# Minibinder mutations against an ACT domain-containing protein

Target, an ACT domain-containing protein from Nitrososphaerota (possibly one domain of it): MRVRLTLGLVDRPGTLLNVLEQIAMHGGNIISIIHNRDRITAGYVPVSINVEFPSLGHLEKAKIGIESIGVPVMEAETLEKKVETLLMVGHLDINLTTATLQGMGAKVVGLSLIGSPATPCLKLVIETPLEKRQQLIKSLEKLAESYGCLLIREEES

Starting binder, 63 residues: MSEERASKLVEAAKLKELAGKIIEELGEEFAAEGDPEAFERFRRFAKRIREKIEKFIEKMEKQ

Predicted structure:
Amino acid sequence: MRVRLTLGLVDRPGTLLNVLEQIAMHGGNIISIIHNRDRITAGYVPVSINVEFPSLGHLEKAKIGIESIGVPVMEAETLEKKVETLLMVGHLDINLTTATLQGMGAKVVGLSLIGSPATPCLKLVIETPLEKRQQLIKSLEKLAESYGCLLIREEES
Amino acid sequence: MSEERASKLVEAAKLKELAGKIIEELGEEFAAEGDPEAFERFRRFAKRIREKIEKFIEKMEKQ
Repeated sequence: MRVRLTLGLVDRPGTLLNVLEQIAMHGGNIISIIHNRDRITAGYVPVSINVEFPSLGHLEKAKIGIESIGVPVMEAETLEKKVETLLMVGHLDINLTTATLQGMGAKVVGLSLIGSPATPCLKLVIETPLEKRQQLIKSLEKLAESYGCLLIREEES
Repeated sequence: MSEERASKLVEAAKLKELAGKIIEELGEEFAAEGDPEAFERFRRFAKRIREKIEKFIEKMEKQ
């Protein structure tokens, strides 16, 4: 699983080495490192590290380890995305639902309404970054509960 | 048969009809993908749709 980490490093000897140690300790295989020393902001240098981790769990532990040594993880973006079809059976606020999904980082790539006004079903096809999927599913479950809708997912792992 | 009981039976029938419509539409979409993995995904999803709607009907009848 490939991840782009954006870190705020203080330009001091050994800081980058300590970060790389945390990444390696948690199973990360470093692919590339990009320093942009021309763009110093608020006393730190943005550093982008492309890393391959065995799992999201390894990534999360590495993030905690990096932050524990005083280095902010400004961004952790997975290059892997999941496309899934979701069904919500019942009456719901379509605009609120799609806005909620988009606010959590999902892309709505398909939307249609099935059934009748008496028994409607909203079909959504969404693209979600792998690292945001669990949070998004939990929020959808809460939203469906608040509507009194049945949520049916294509995948339930 | 009471009026409440008849209303629940009608609602259950409409939910089962809806499940059929959903599965039919998905079957057409998955067939358009044109590969064996799409057919297996469709089969699993269709089974889940039937099971989830049946459980939803059962919960509705207990209320």

The site combines hydrophobic strand residues of the target (Leu87, Val89, Ile114, Cys121, Leu150, Ile152) with charged Lys123, Glu154 and Glu156. Two binder helices lie against it. Below, residues numbered up to 63 are the binder's, and higher numbers are the target's.

All structures and binding effects here are computed; no binder has been made or tested.

Each variant is built on and compared with the current lead, initially the starting binder.

## Leu15→Ile + Glu25→Met + Leu26→His + Glu29→Gln

Leu15 grazes target Val89, Glu25 rests on Ile114, Leu26 brushes Thr85 and Lys123, and Glu29 forms a salt bridge with Lys123. Computed binding goes down sharply. No reliable complex emerges, so the responsible mutation is unknown.

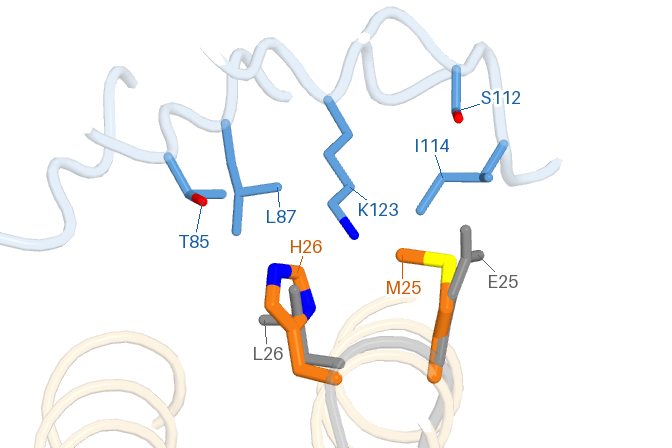
Glu25→Met + Leu26→His near target Thr85, Ile114 and Lys123, with old side chains gray, new ones orange and target residues blue. Throughout, dashed lines are the polar contacts of just the one model drawn; a bond that most other predictions lack is treated as absent in the text.

## Leu15→Tyr + Glu25→Ser + Glu29→Tyr + Lys52→Phe

Leu15, Glu25 and Glu29 meet target Val89, Ile114 and Lys123 respectively, while Lys52 lies against Ile152. This variant badly underperforms in silico. Its placement is uncertain, though fitting three new aromatic rings may be difficult.

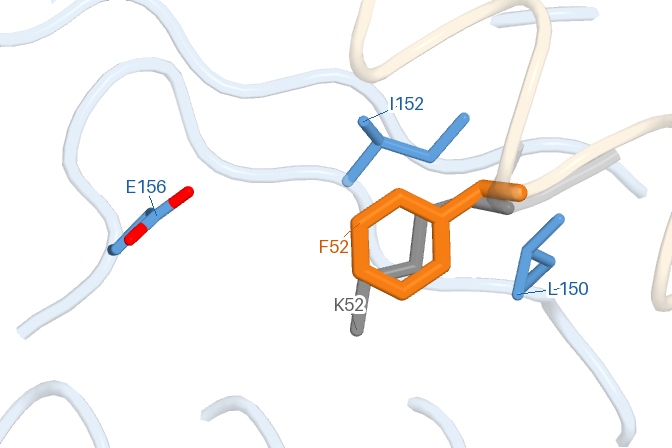
Lys52→Phe near target Leu150, Ile152 and Glu156.

## Lys55→Glu

Lys55 has no consistent target contact. Reversing its charge leaves computed binding essentially unchanged. Glutamate also stays clear of the target, which probably explains the tolerance. The lead keeps lysine.

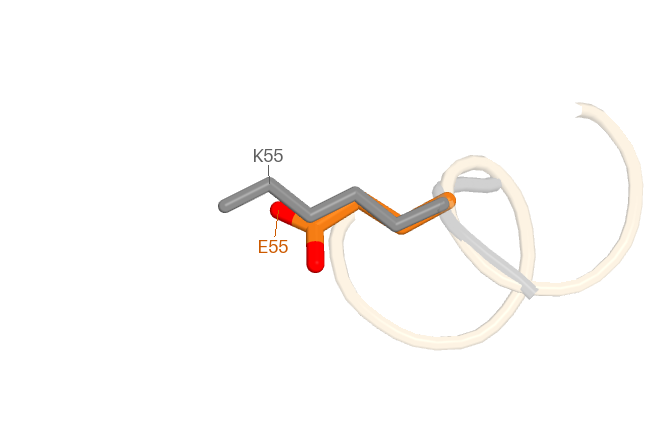
Lys55→Glu, with no target residue close enough to draw.

## Lys14→Ile + Ile22→Val + Leu26→Tyr + Lys52→Arg

Lys14 touches target Thr119, Ile22 nestles among Leu87, Ile114 and Cys121, Leu26 skims Thr85 and Lys123, and Lys52 meets Ile152. The combination is predicted to weaken binding greatly. Valine could underfill the hydrophobic patch, but without a dependable model this is speculation.

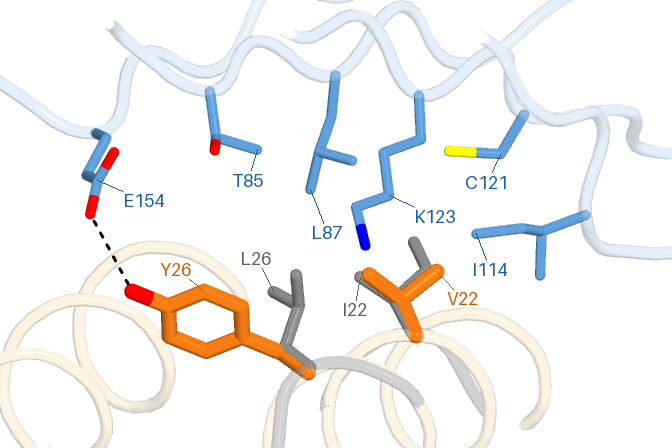
Ile22→Val + Leu26→Tyr near target Thr85, Leu87, Ile114 and Cys121.

## Glu25→Lys

Glu25 leans on target Ile114. The variant ranks level with the current lead and is not retained. Lysine preserves the contact, and binder Leu26 settles against Lys123. The side chain's aliphatic stem may matter more here than its charge.

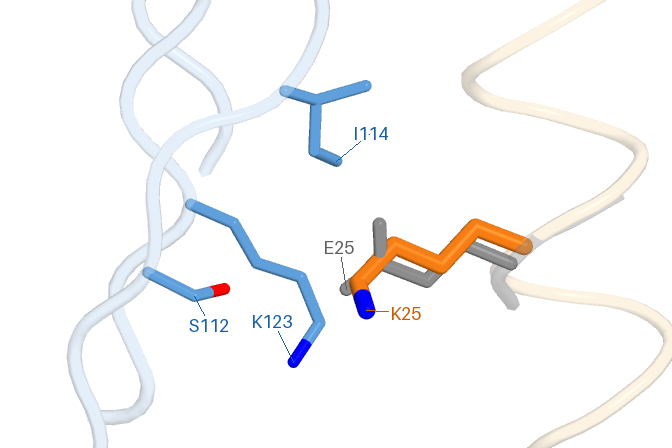
Glu25→Lys beside target Ser112, Ile114 and Lys123.

## Leu18→Phe

Leu18 sits among target Val89, Ile114, Thr119 and Cys121. Computed binding goes down steeply. Phenylalanine trades Ile114 for Gly115, and binder Lys14 loses Thr119, although Leu26 gains Lys123. The rigid ring probably fits this spot less well than branched leucine.

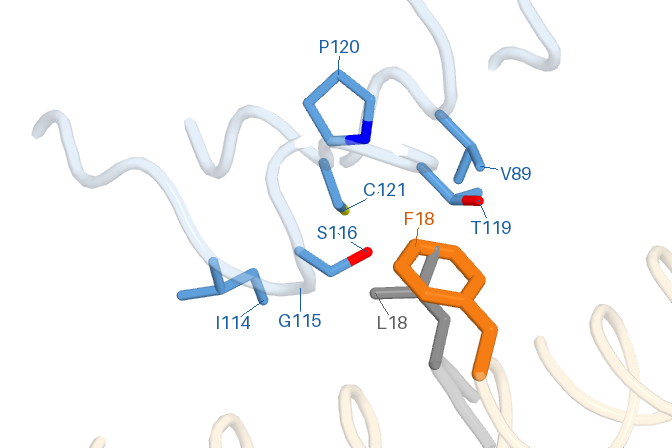
Leu18→Phe among target Val89, Ile114, Gly115, Thr119 and Cys121.

## Phe45→Leu

Phe45 covers target Thr85, Leu87, Arg153 and Glu154. The mutation is expected to hurt binding. Leucine keeps Thr85 and Glu154 but loses Leu87 and Arg153, suggesting that this position needs the ring's reach.

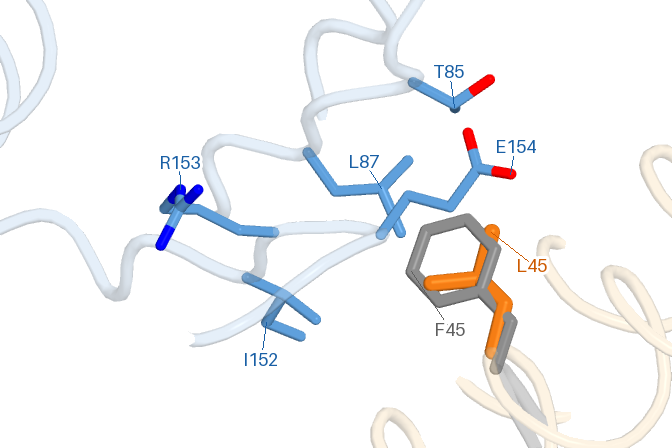
Phe45→Leu near target Thr85, Leu87, Arg153 and Glu154.

## Leu18→His + Ile22→Met + Phe45→Leu + Ile49→Val

These four residues together cover the target's hydrophobic center, including Leu87, Ile114, Cys121 and Ile152. The variant ranks far lower, with no trustworthy bound arrangement. Leu45 is unfavorable alone, and polar His18 and smaller Val49 may compound the loss.

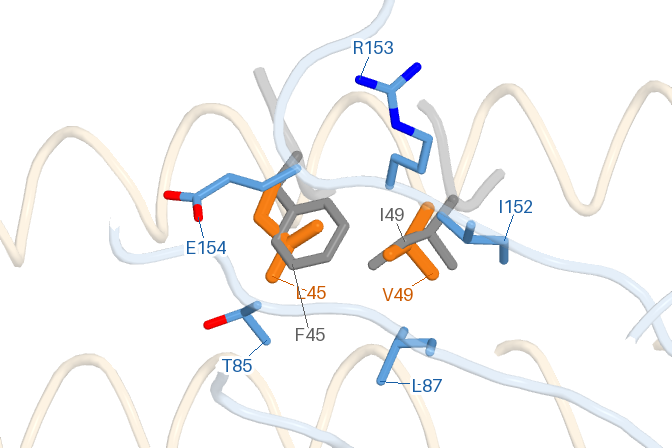
Phe45→Leu + Ile49→Val near target Thr85, Leu87 and Ile152.

## Phe30→Ile

Phe30 only grazes target Glu154. Predicted binding holds steady. Isoleucine makes no lasting contact, so the ring apparently contributes little. The starting binder remains the lead.

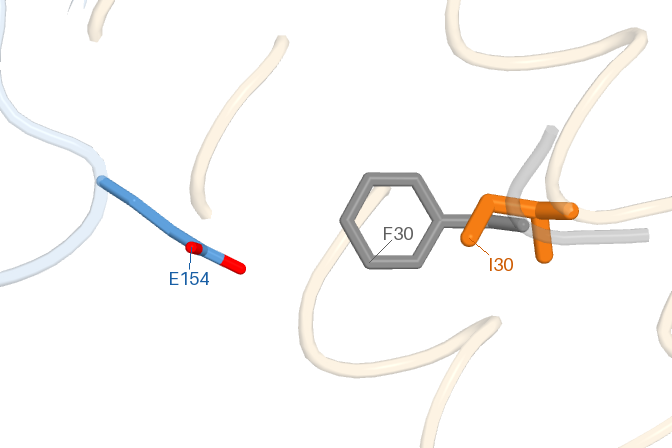
Phe30→Ile near target Glu154.

## Glu29→Arg + Ile49→Phe + Ile53→Tyr + Phe56→Tyr

Glu29 pairs with target Lys123, Ile49 contacts Leu87 and Ile152, Ile53 brushes Leu150 and Ile152, and Phe56 rests on Leu150. These mutations are predicted to weaken binding severely. The complex cannot be modelled with confidence; repulsion from Lys123 and crowding by new rings are both plausible.

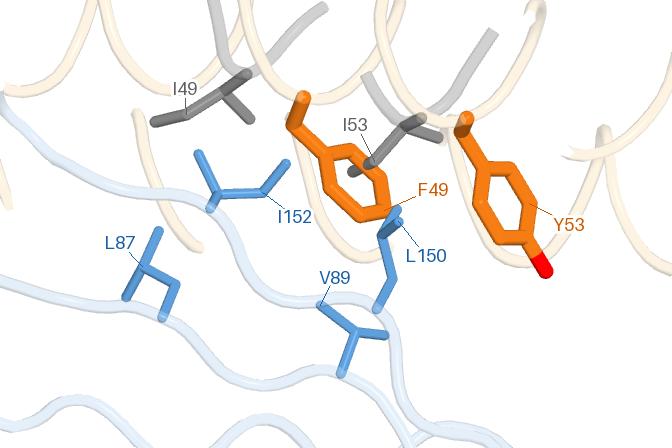
Ile49→Phe + Ile53→Tyr near target Leu87, Val89, Leu150 and Ile152.

## Arg48→Leu

Arg48 lies against target Ile152, forms a salt bridge with Glu156, and hydrogen-bonds to the backbone of Arg153 and Glu154. Computed binding goes up, and this variant becomes the current lead. Leucine contacts Ile152, Glu156 and Ser157, while binder Arg44 also reaches Ser157. Compact nonpolar packing may outweigh the lost polar bonds, for which water competes.

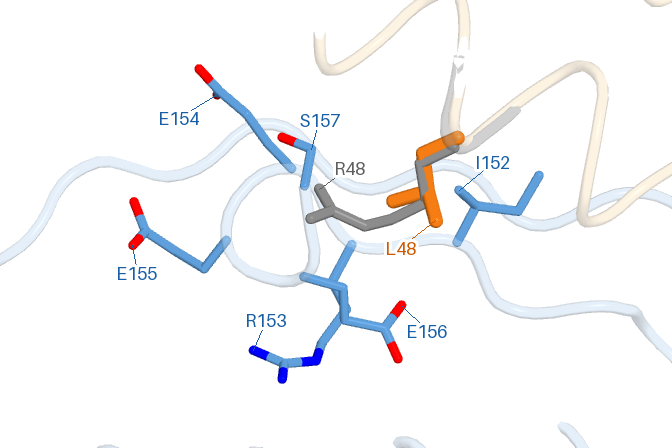
Arg48→Leu beside target Ile152, Glu154, Glu156 and Ser157.

## Arg41→Lys

Arg41 forms a salt bridge with target Glu154. The variant performs about equally in silico and is not carried forward. Lysine loses the bridge, while binder Leu18 and Leu26 gain Val89 and Lys123 respectively. Either the bridge is dispensable or these shifts offset it.

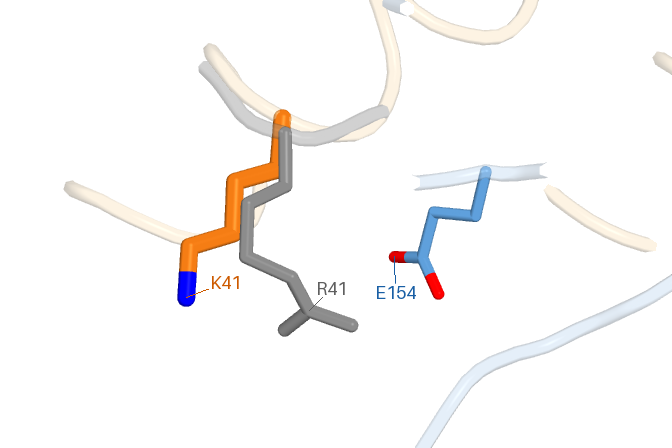
Arg41→Lys near target Glu154.

## Lys14→Ala + Lys21→Arg + Leu26→Glu + Ile49→Val

Lys14 meets target Thr119, Lys21 skims Ile114 and Gly115, Leu26 skims Thr85 and Lys123, and Ile49 contacts Leu87 and Ile152. The variant ranks much lower. Glu26 gains a salt bridge with Lys123, but Val49 loses Leu87 and hardly reaches Ile152. Binder Ile22 also loses Ile114, and Arg41 its bridge. The new charge pair probably cannot compensate for looser packing.

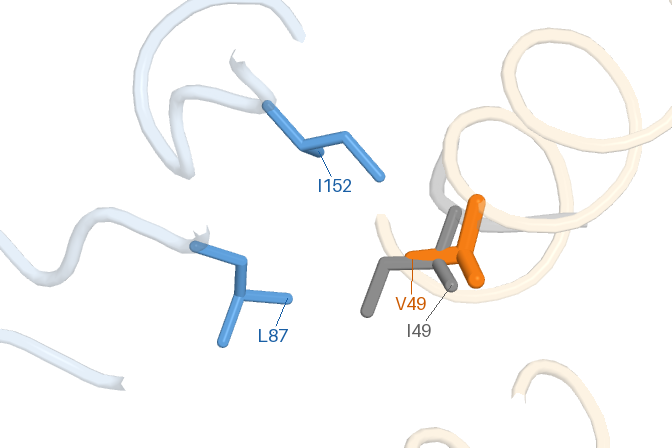
Ile49→Val near target Leu87 and Ile152.

## Lys21→Gln + Phe30→Arg + Phe56→Trp + Glu61→Met

Lys21 brushes target Ile114 and Gly115, Phe30 grazes Glu154, Phe56 rests on Leu150, and Glu61 has no regular partner. The combination is predicted to strengthen binding, and all four mutations enter the current lead, joining Leu48.

Arg30 forms a salt bridge with Glu154, and Trp56's larger ring spreads across Gly148, Cys149 and Leu150. Gln21 stays marginal, Met61 stays clear, and binder Glu25 loses a hydrogen bond to Ser112. Arg30 and Trp56 are the likeliest contributors, though neither is tested alone.

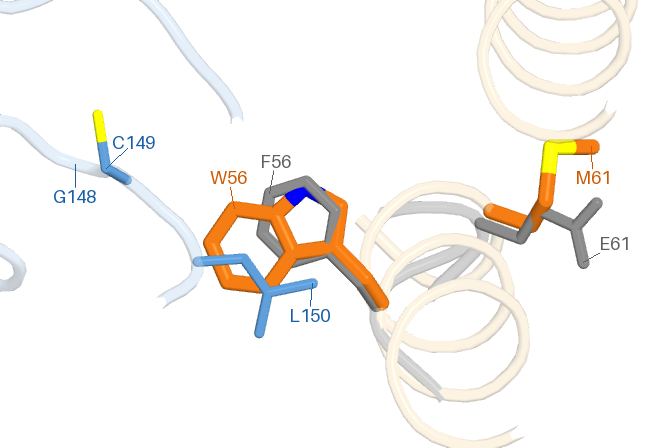
Phe56→Trp + Glu61→Met, with target Gly148, Cys149 and Leu150.

## Lys14→Tyr + Ile22→Phe + Leu26→Met + Glu29→Asp

Lys14 touches target Thr119, Ile22 contacts Leu87, Ile114 and Cys121, Leu26 skims Thr85 and Lys123, and Glu29 pairs with Lys123. Computed binding goes down markedly. Tyr14 hydrogen-bonds to the backbone of Gly115 and Ser116, but Phe22 gives up Ile114 and Cys121 for Lys123. Both shorter Asp29 and unchanged Glu25 lose their bridges to Lys123. The ring at 22 may displace the first helix.

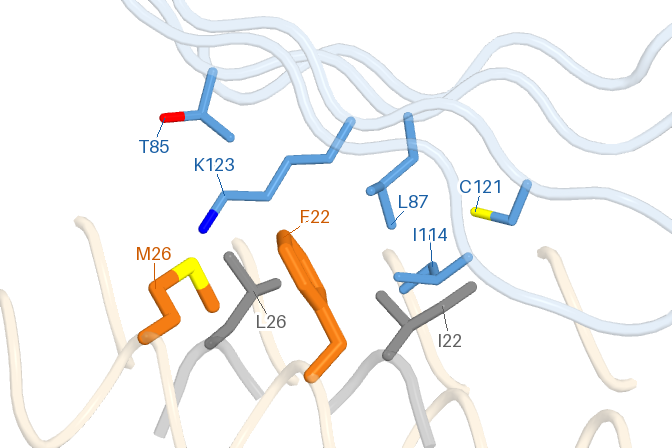
Ile22→Phe + Leu26→Met near target Leu87, Ile114, Cys121 and Lys123.

## Leu15→Met + Leu26→Tyr + Arg44→Ile + Ile53→Leu

Arg44 touches target Ser157. The others make light contacts: Leu15 with Val89, Leu26 with Thr85 and Lys123, and Ile53 with Leu150 and Ile152. The set is expected to hurt binding considerably.

Met15 and Leu53 both settle onto Val89, and Tyr26 hydrogen-bonds to Glu154. However, binder Arg30 loses its Glu154 bridge, Ile44 disengages, and Leu48 loses Glu156 and Ser157. Loosening the hold on the target's C-terminal end may cost more than the new contacts provide.

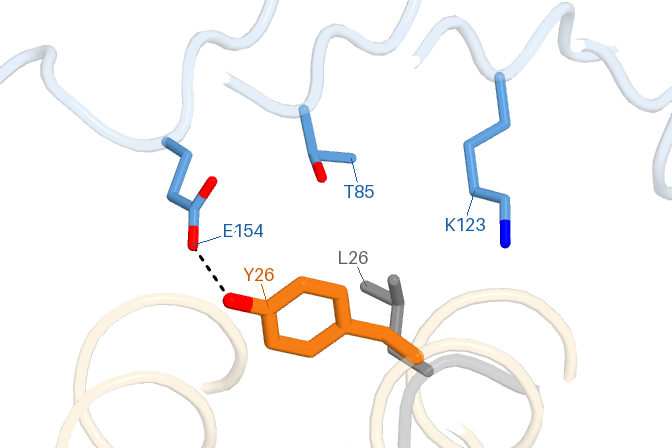
Leu26→Tyr near target Thr85, Lys123 and Glu154.

## Lys14→Ala + Arg41→Asn + Lys52→Glu + Trp56→Tyr

Lys14 meets target Thr119, Arg41 now only grazes Glu154, Lys52 lies on Ile152 and pairs with Glu156, and Trp56 covers Gly148, Cys149 and Leu150. The variant underperforms in silico. Glu52 loses the bridge, Tyr56 retains only Leu150, and binder Arg44 and Leu48 both lose Ser157. Repulsion from Glu156 and the smaller ring could each contribute.

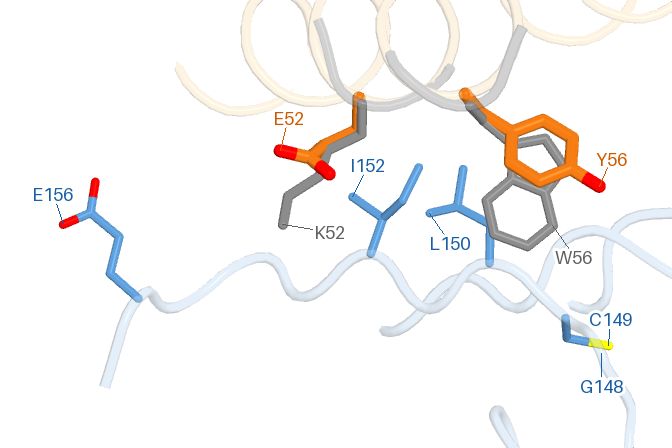
Trp56→Tyr + Lys52→Glu near target Gly148, Cys149, Leu150, Ile152 and Glu156.

## Final design

The best design carries Lys21→Gln + Phe30→Arg + Arg48→Leu + Phe56→Trp + Glu61→Met. It ranks far higher than the starting binder, and its interface is confidently predicted.

Final sequence: MSEERASKLVEAAKLKELAGQIIEELGEERAAEGDPEAFERFRRFAKLIREKIEKWIEKMMKQ

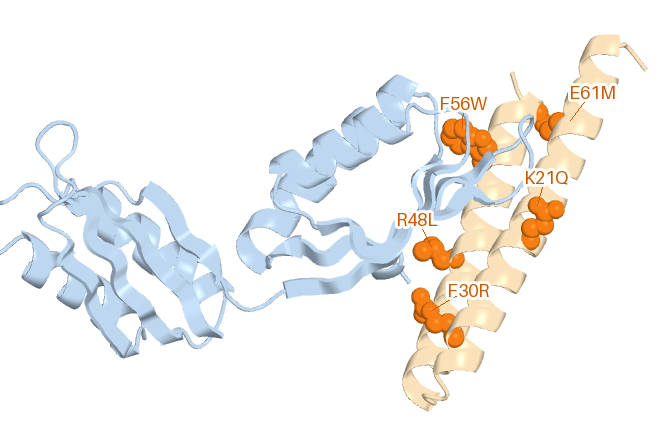
The final complex, with the target pale blue, the binder pale orange and side chains that differ from the start as orange spheres.

## What this target wants from a binder

The predictions favor a closely fitted hydrophobic center: branched aliphatic Leu18, Ile22 and Ile49 over target Leu87, Ile114, Cys121 and Ile152, with aromatic Phe45 spanning Thr85 to Glu154. They also favor leucine at 48 beside Ile152 and, less certainly, tryptophan at 56 over Gly148 to Leu150.

Around this center, the preferred design pairs Glu25 and Glu29 with target Lys123, Arg30 with Glu154, and Lys52 with Glu156. Single swaps at 25, 41 and 55 are tolerated, so not every charge appears essential.

The clearest mutations to avoid are Leu18→Phe and Phe45→Leu. Combined variants also caution against shrinking Ile49, enlarging Ile22, or placing an acid at 52. New polar contacts at the edge are not expected to rescue disrupted central packing.